Biochemist: This site on human Cyclin-T2 mixes greasy side chains with charged ones. How does a small helical binder cover the former while accommodating the latter?

Target sequence: FFTREQLENTPSRRCGVEADKELSCRQQAANLIQEMGQRLNVSQLTINTAIVYMHRFYMHHSFTKFNKNIISSTALFLAAKVEEQARKLEHVIKVAHACLHPLEPLLDTKCDAYLQQTQELVILETIMLQTLGFEI

Starting minibinder: SVLADLRRLLRRAERLKAAVHREVAANGGRLSPATIRRFERQARRLAREEKRLKRAVAELRRRGDTRHMLEMLSLLVDIVVAIYIIRRILRRAQ

Predicted structure:
Amino acid sequence: FFTREQLENTPSRRCGVEADKELSCRQQAANLIQEMGQRLNVSQLTINTAIVYMHRFYMHHSFTKFNKNIISSTALFLAAKVEEQARKLEHVIKVAHACLHPLEPLLDTKCDAYLQQTQELVILETIMLQTLGFEI
Amino acid sequence: SVLADLRRLLRRAERLKAAVHREVAANGGRLSPATIRRFERQARRLAREEKRLKRAVAELRRRGDTRHMLEMLSLLVDIVVAIYIIRRILRRAQ
């Protein structure tokens, strides 16, 4: 658990994010991880591990610097591997798109935007692993 | 940078492997058949991933292609996770 002092002195708070906004961002990221995990058919243990990774990540980085939606996908991708329920990167990206854009066409995996998301997620997974101090 | 991340991941992987070797030496005789099978699956996965990494490193040295660098990052993360899972199996067997 994080102390009240730790939650009042996060990187997001130091970057000017108000406490209620940071809590809202954390709740939105956790809800997104839950929805993606259910659609990917991973265990609740995997989902909970990903949510913990997201919360730990944002004790070291600001929401103003790292988009909560891609960090949520990254946390779930990593947690799935750690809990031996690995999912393909393409599937994680497609599910994230469907969760975030339910009224839009399915993501075209042949476009440059998909390729850029793939590359960014690989880089962010490395950053996340290092941020967690390899304590997974 | 990607190169800096690669170096950090390589160093971490080496340290984790050393820790695994120490833990196997201390506890290897206490593993159940089911745990041994799970350990062996992860060990085979690790061996495959390391072989792919060696090929990717050789290609980077020959061509300098940054596309292979992202593949190497992905492989290294998978290697680190595999070693972590192996270590977790050994610790839970105690």
């Amino acid at each position: 658990f994080f102390t009240r002092e730790q939650l009042e002195n996060t990187p997001s708070r130091r970057c000017g994010v108000e406490a209620d906004k940071e809590l809202s961002c954390r709740q939105q990221a956790a809800n997104l991880i839950q929805e993606m995990g259910q659609r990917l058919n991973v265990s609740q243990l995997t989902i909970n591990t990903a949510i913990v990774y997201m919360h730990r990540f944002y004790m070291h980085h600001s929401f103003t610097k790292f988009n909560k939606n891609i960090i949520s996908s990254t946390a779930l991708f990593l947690a799935a591997k750690v809990e031996e329920q690995a999912r393909k990167l393409e599937h994680v990206i497609k599910v994230a798109h469907a969760c975030l854009h339910p009224l839009e066409p399915l993501l075209d995996t042949k476009c440059d935007a998909y390729l850029q998301q793939t590359q960014e997620l690989v880089i962010l997974e490395t950053i996340m692993l290092q941020t967690l101090g390899f304590e997974i | 940078s990607v190169l800096a991340d690669l170096r950090r991941l390589l160093r971490r992987a080496e340290r984790l492997k050393a820790a695994v070797h120490r833990e196997v030496a201390a506890n290897g005789g206490r593993l159940s058949p089911a745990t041994i099978r799970r350990f062996e699956r992860q060990a085979r996965r690790l061996a495959r991933e390391e072989k792919r990494l060696k090929r990717a490193v050789a290609e980077l040295r020959r061509r300098g292609d940054t596309r292979h660098m992202l593949e190497m990052l992905s492989l290294l993360v998978d290697i680190v996770v595999a070693i972590y899972i192996i270590r977790r199996i050994l610790r839970r067997a105690q």

Structural biologist: The structures and binding effects here are all predictions, so experiments might show something different.

Biochemist: What does binder Arg48 to Val do?

Structural biologist: Predicted affinity is about the same, so the starting design stays. Neither side chain at this helix 2 position makes steady contact with the target.

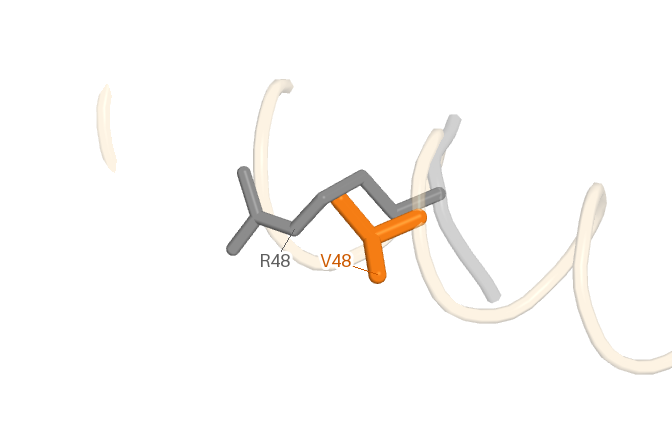
Arg48 to Val, old side chain gray and new orange; target residues, blue in other close-ups, are too distant to appear. Throughout, dashed lines are the polar contacts of just the one model drawn; the text follows the consensus of the predictions, so the two can differ.

Biochemist: And Val77 to Ile, in helix 3?

Structural biologist: It is expected to make little difference, and Val stays. Ile keeps valine's contacts with target Glu125 and Leu129 and adds Thr126, but binder Val80 loses target Leu129, so gains and losses may cancel.

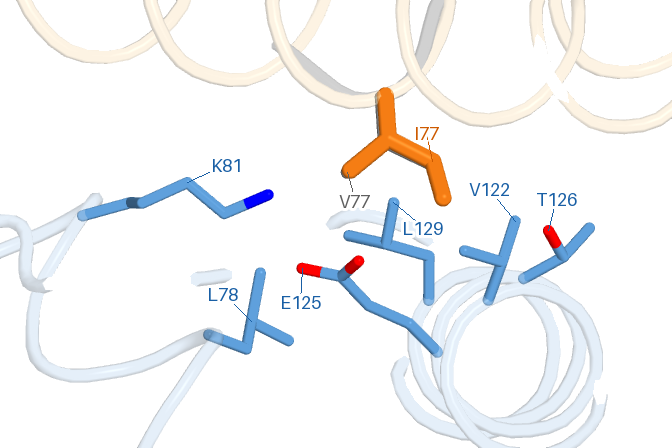
Val77 to Ile, with target Glu125, Thr126 and Leu129.

Biochemist: What about Val77 to Tyr with Ile85 to His?

Structural biologist: The pair is predicted to bind far worse and is dropped. The original helix 3 residues rest against target Glu125, Leu129 and Glu84. The variant cannot be placed reliably, so contacts cannot explain the loss or assign blame.

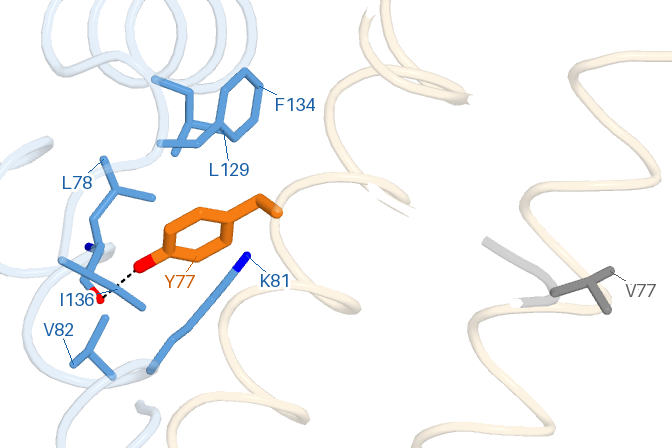
Val77 to Tyr, with the old binder overlaid on the new pose, near target Val82, Leu129 and Phe134.

Biochemist: And Val81 to Tyr with Ile85 to Glu?

Structural biologist: Predicted affinity is far lower, and neither is kept. Binder Val81 originally meets target Lys81 and Val82, but the new pose is uncertain. Tyr may be too bulky, or Glu may repel target Glu84.

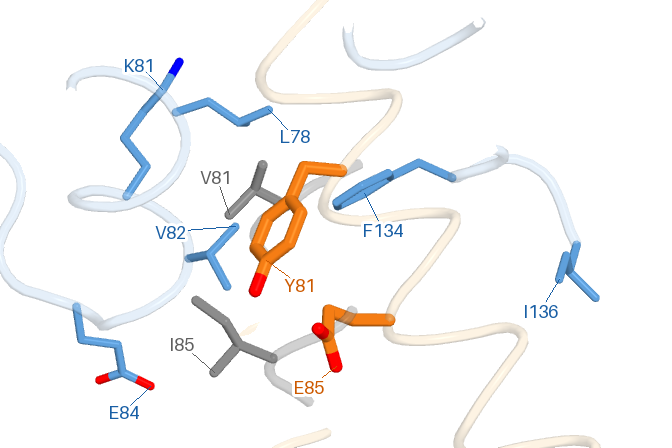
Val81 to Tyr and Ile85 to Glu, with target Lys81, Val82 and Glu84.

Biochemist: Suppose Arg48 to Val comes with Val81 to Ile?

Structural biologist: That is predicted to bind better, and both enter the best design so far. Ile81 retains target Lys81 and Val82 and also reaches Leu78, plausibly filling hydrophobic space with its extra carbon. Val48 still makes no steady contact and was neutral alone, which points to Ile81.

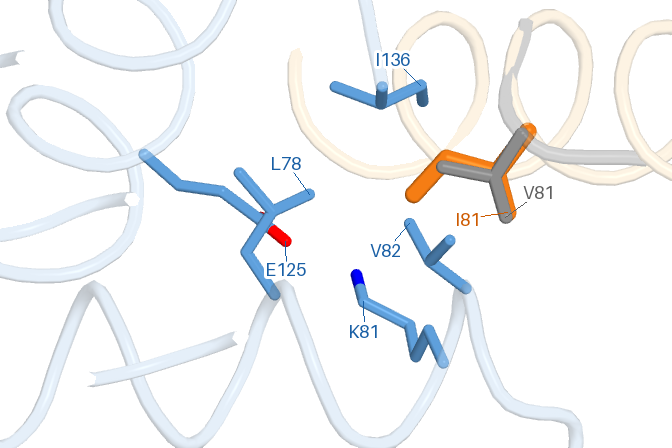
Val81 to Ile, with target Leu78, Lys81 and Val82.

Biochemist: What happens with Asp78 to His, in helix 3?

Structural biologist: It is expected to help and is carried forward. A salt bridge to target Lys81 gives way to packing against that lysine, and the binder shifts. In helix 1, Asp5 and Arg8 lose hydrogen bonds to target Gln130, while Lys17 gains a salt bridge and His21 a hydrogen bond to target Glu84. The benefit may come from this wider rearrangement.

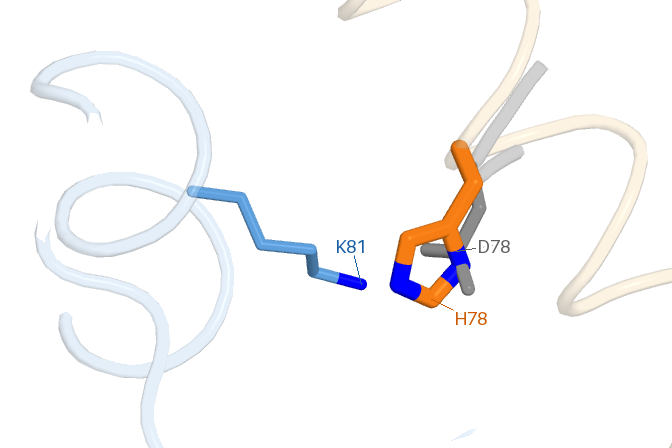
Asp78 to His, with target Lys81.

Biochemist: How does Leu73 to His fare?

Structural biologist: Predicted affinity hardly moves, so Leu remains. Either residue at this helix 3 position only grazes target Val122 and Thr126, which may explain the tolerance.

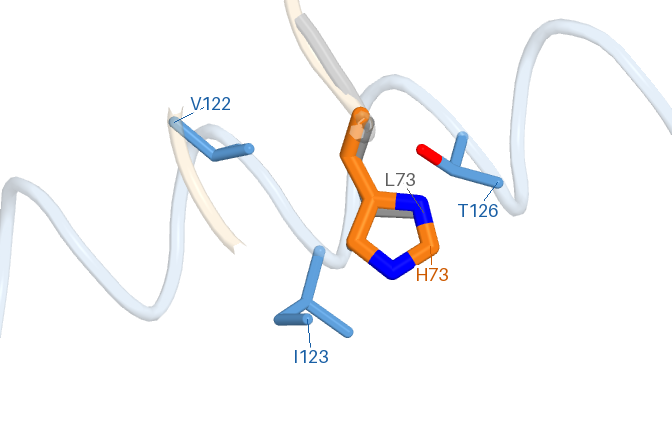
Leu73 to His, with target Val122, Ile123 and Thr126.

Biochemist: And binder Ile81 to Leu?

Structural biologist: It is predicted to bind about equally well, and Ile stays. Leu keeps the same partners and adds target Phe134, while binder Tyr84 loses target Val82. Both isomers seem to suit this greasy patch.

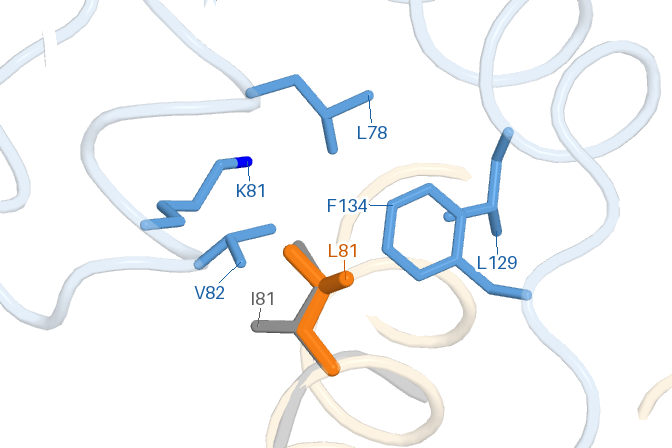
Ile81 to Leu, with target Leu78, Lys81, Val82 and Phe134.

Biochemist: What does Val77 to Arg do?

Structural biologist: This replacement is expected to hurt and is discarded. Arg forms a salt bridge with target Glu125 and touches Leu129 and Ile136, but brings positive charge near target Lys81. Binder His78 loses that lysine, and binder Leu70 loses target Gln119 and Val122. Those costs apparently outweigh the new ion pair.

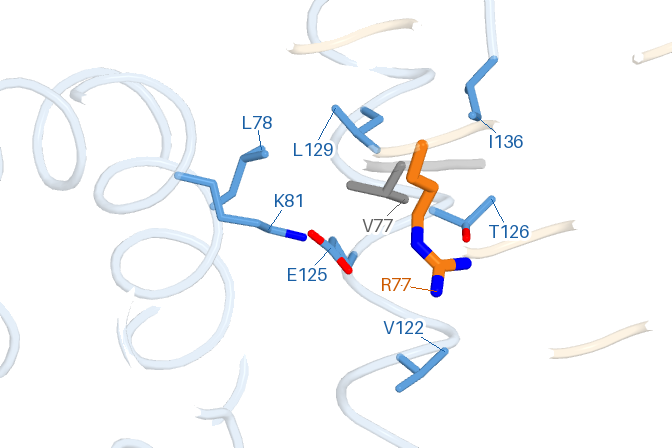
Val77 to Arg, with target Lys81, Glu125, Leu129 and Ile136.

Biochemist: And Arg44 to Gln, in helix 2?

Structural biologist: Predicted affinity is slightly higher, so Gln44 joins the best design so far. Neither residue steadily touches the target, leaving the small gain unexplained.

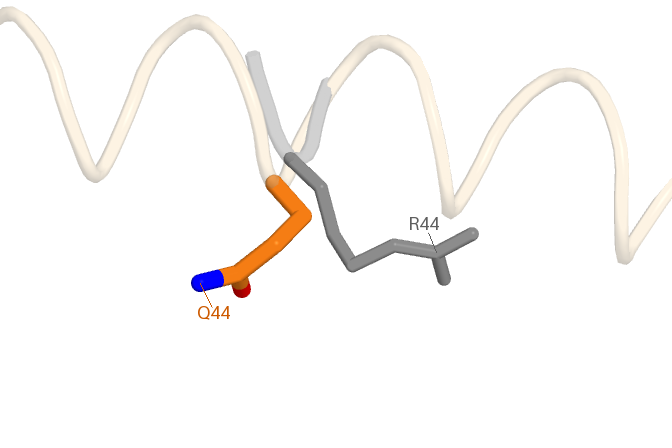
Arg44 to Gln, with no target residue near enough to draw.

Biochemist: The next step pairs Arg61 to Glu with Val77 to Thr. What follows?

Structural biologist: It is predicted to bind far worse, and both are dropped. Position 61, in helix 2, has no steady contact either way. Thr77 meets target Glu125 and Leu129 as Val does, but binder Lys17 and His21 lose their bonds to target Glu84. Burying a hydroxyl may be costly, though the charge reversal could also matter.

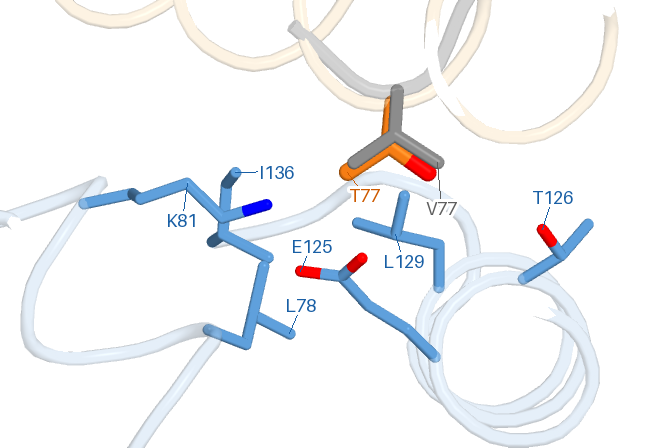
Val77 to Thr, with target Glu125 and Leu129.

Biochemist: What about Leu73 to Gln with Val77 to Arg?

Structural biologist: Predicted affinity is lower, so neither stays. Gln73 loses leucine's faint contacts. Arg77 bonds to target Glu125 and Thr126, but the binder shifts, and its Leu70 and His78 lose their packing, as with Arg77 alone.

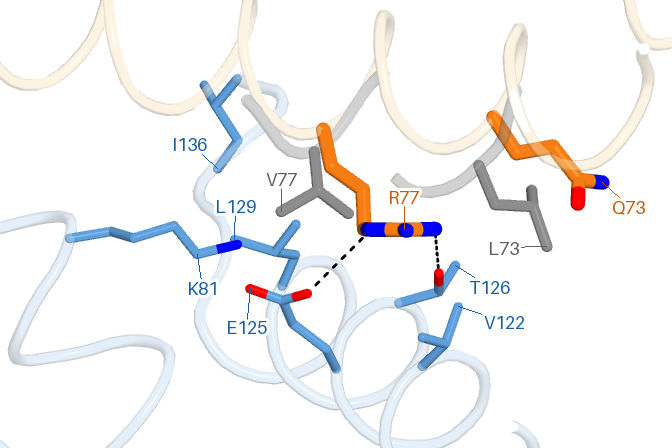
Val77 to Arg and Leu73 to Gln, with target Val122, Glu125, Thr126 and Leu129.

Biochemist: And His21 to Arg, in helix 1?

Structural biologist: That is expected to be neutral, and His remains. The hydrogen bond to target Glu84 becomes a salt bridge, suggesting that either polar partner serves.

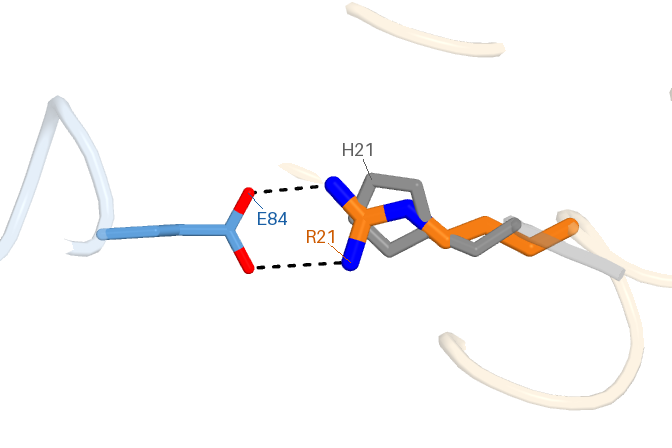
His21 to Arg, with target Glu84.

Biochemist: How about Lys54 to Thr with Val77 to Tyr?

Structural biologist: Together they are expected to hurt and are not kept. In helix 2, Thr54 gives up lysine's contact with target Ile136. Tyr77 keeps valine's partners, reaches Ile136 and hydrogen-bonds to target Thr126, but binder Arg88 loses its salt bridge to target Glu83. Either replacement could be responsible.

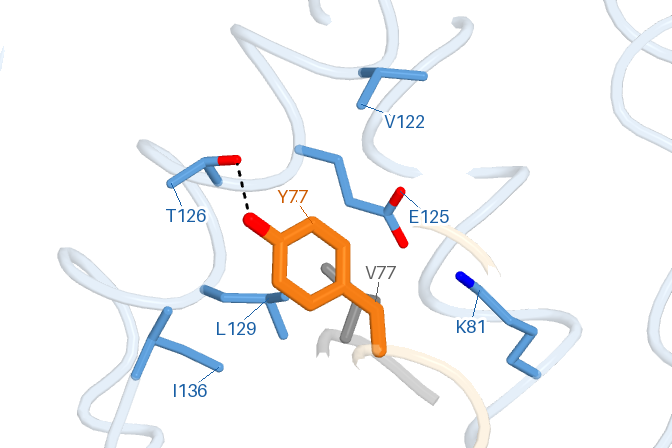
Val77 to Tyr, with target Glu125, Thr126, Leu129 and Ile136.

Biochemist: Which design is best overall?

Structural biologist: The one carrying Arg44 to Gln, Arg48 to Val, Asp78 to His and Val81 to Ile. It is predicted to bind far better than the start, with a confidently modelled interface.

Its sequence: SVLADLRRLLRRAERLKAAVHREVAANGGRLSPATIRRFERQAQRLAVEEKRLKRAVAELRRRGDTRHMLEMLSLLVHIVIAIYIIRRILRRAQ

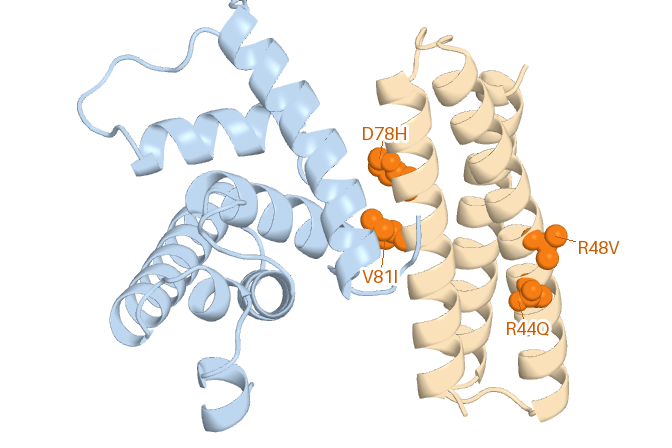
The final complex, target pale blue and binder pale orange, with side chains that differ from the start as orange spheres.

Biochemist: So what does this target want from a binder?

Structural biologist: The predictions favor a largely hydrophobic face on helix 3. Ile or Leu at binder position 81 covers target Leu78, Lys81 and Val82, and Val or Ile at 77 lies against target Glu125 and Leu129. Binder Leu70, Val80, Tyr84 and Ile85 extend that face, and His is preferred to Asp at 78. Polar partners surround it: binder Lys17 and His or Arg at 21 for target Glu84, and binder Arg88 for target Glu83.

The predictions disfavor Arg at binder position 77, despite its salt bridge. Thr or Tyr there, Tyr at 81, and His or Glu at 85 also look risky, although each appears only alongside another replacement.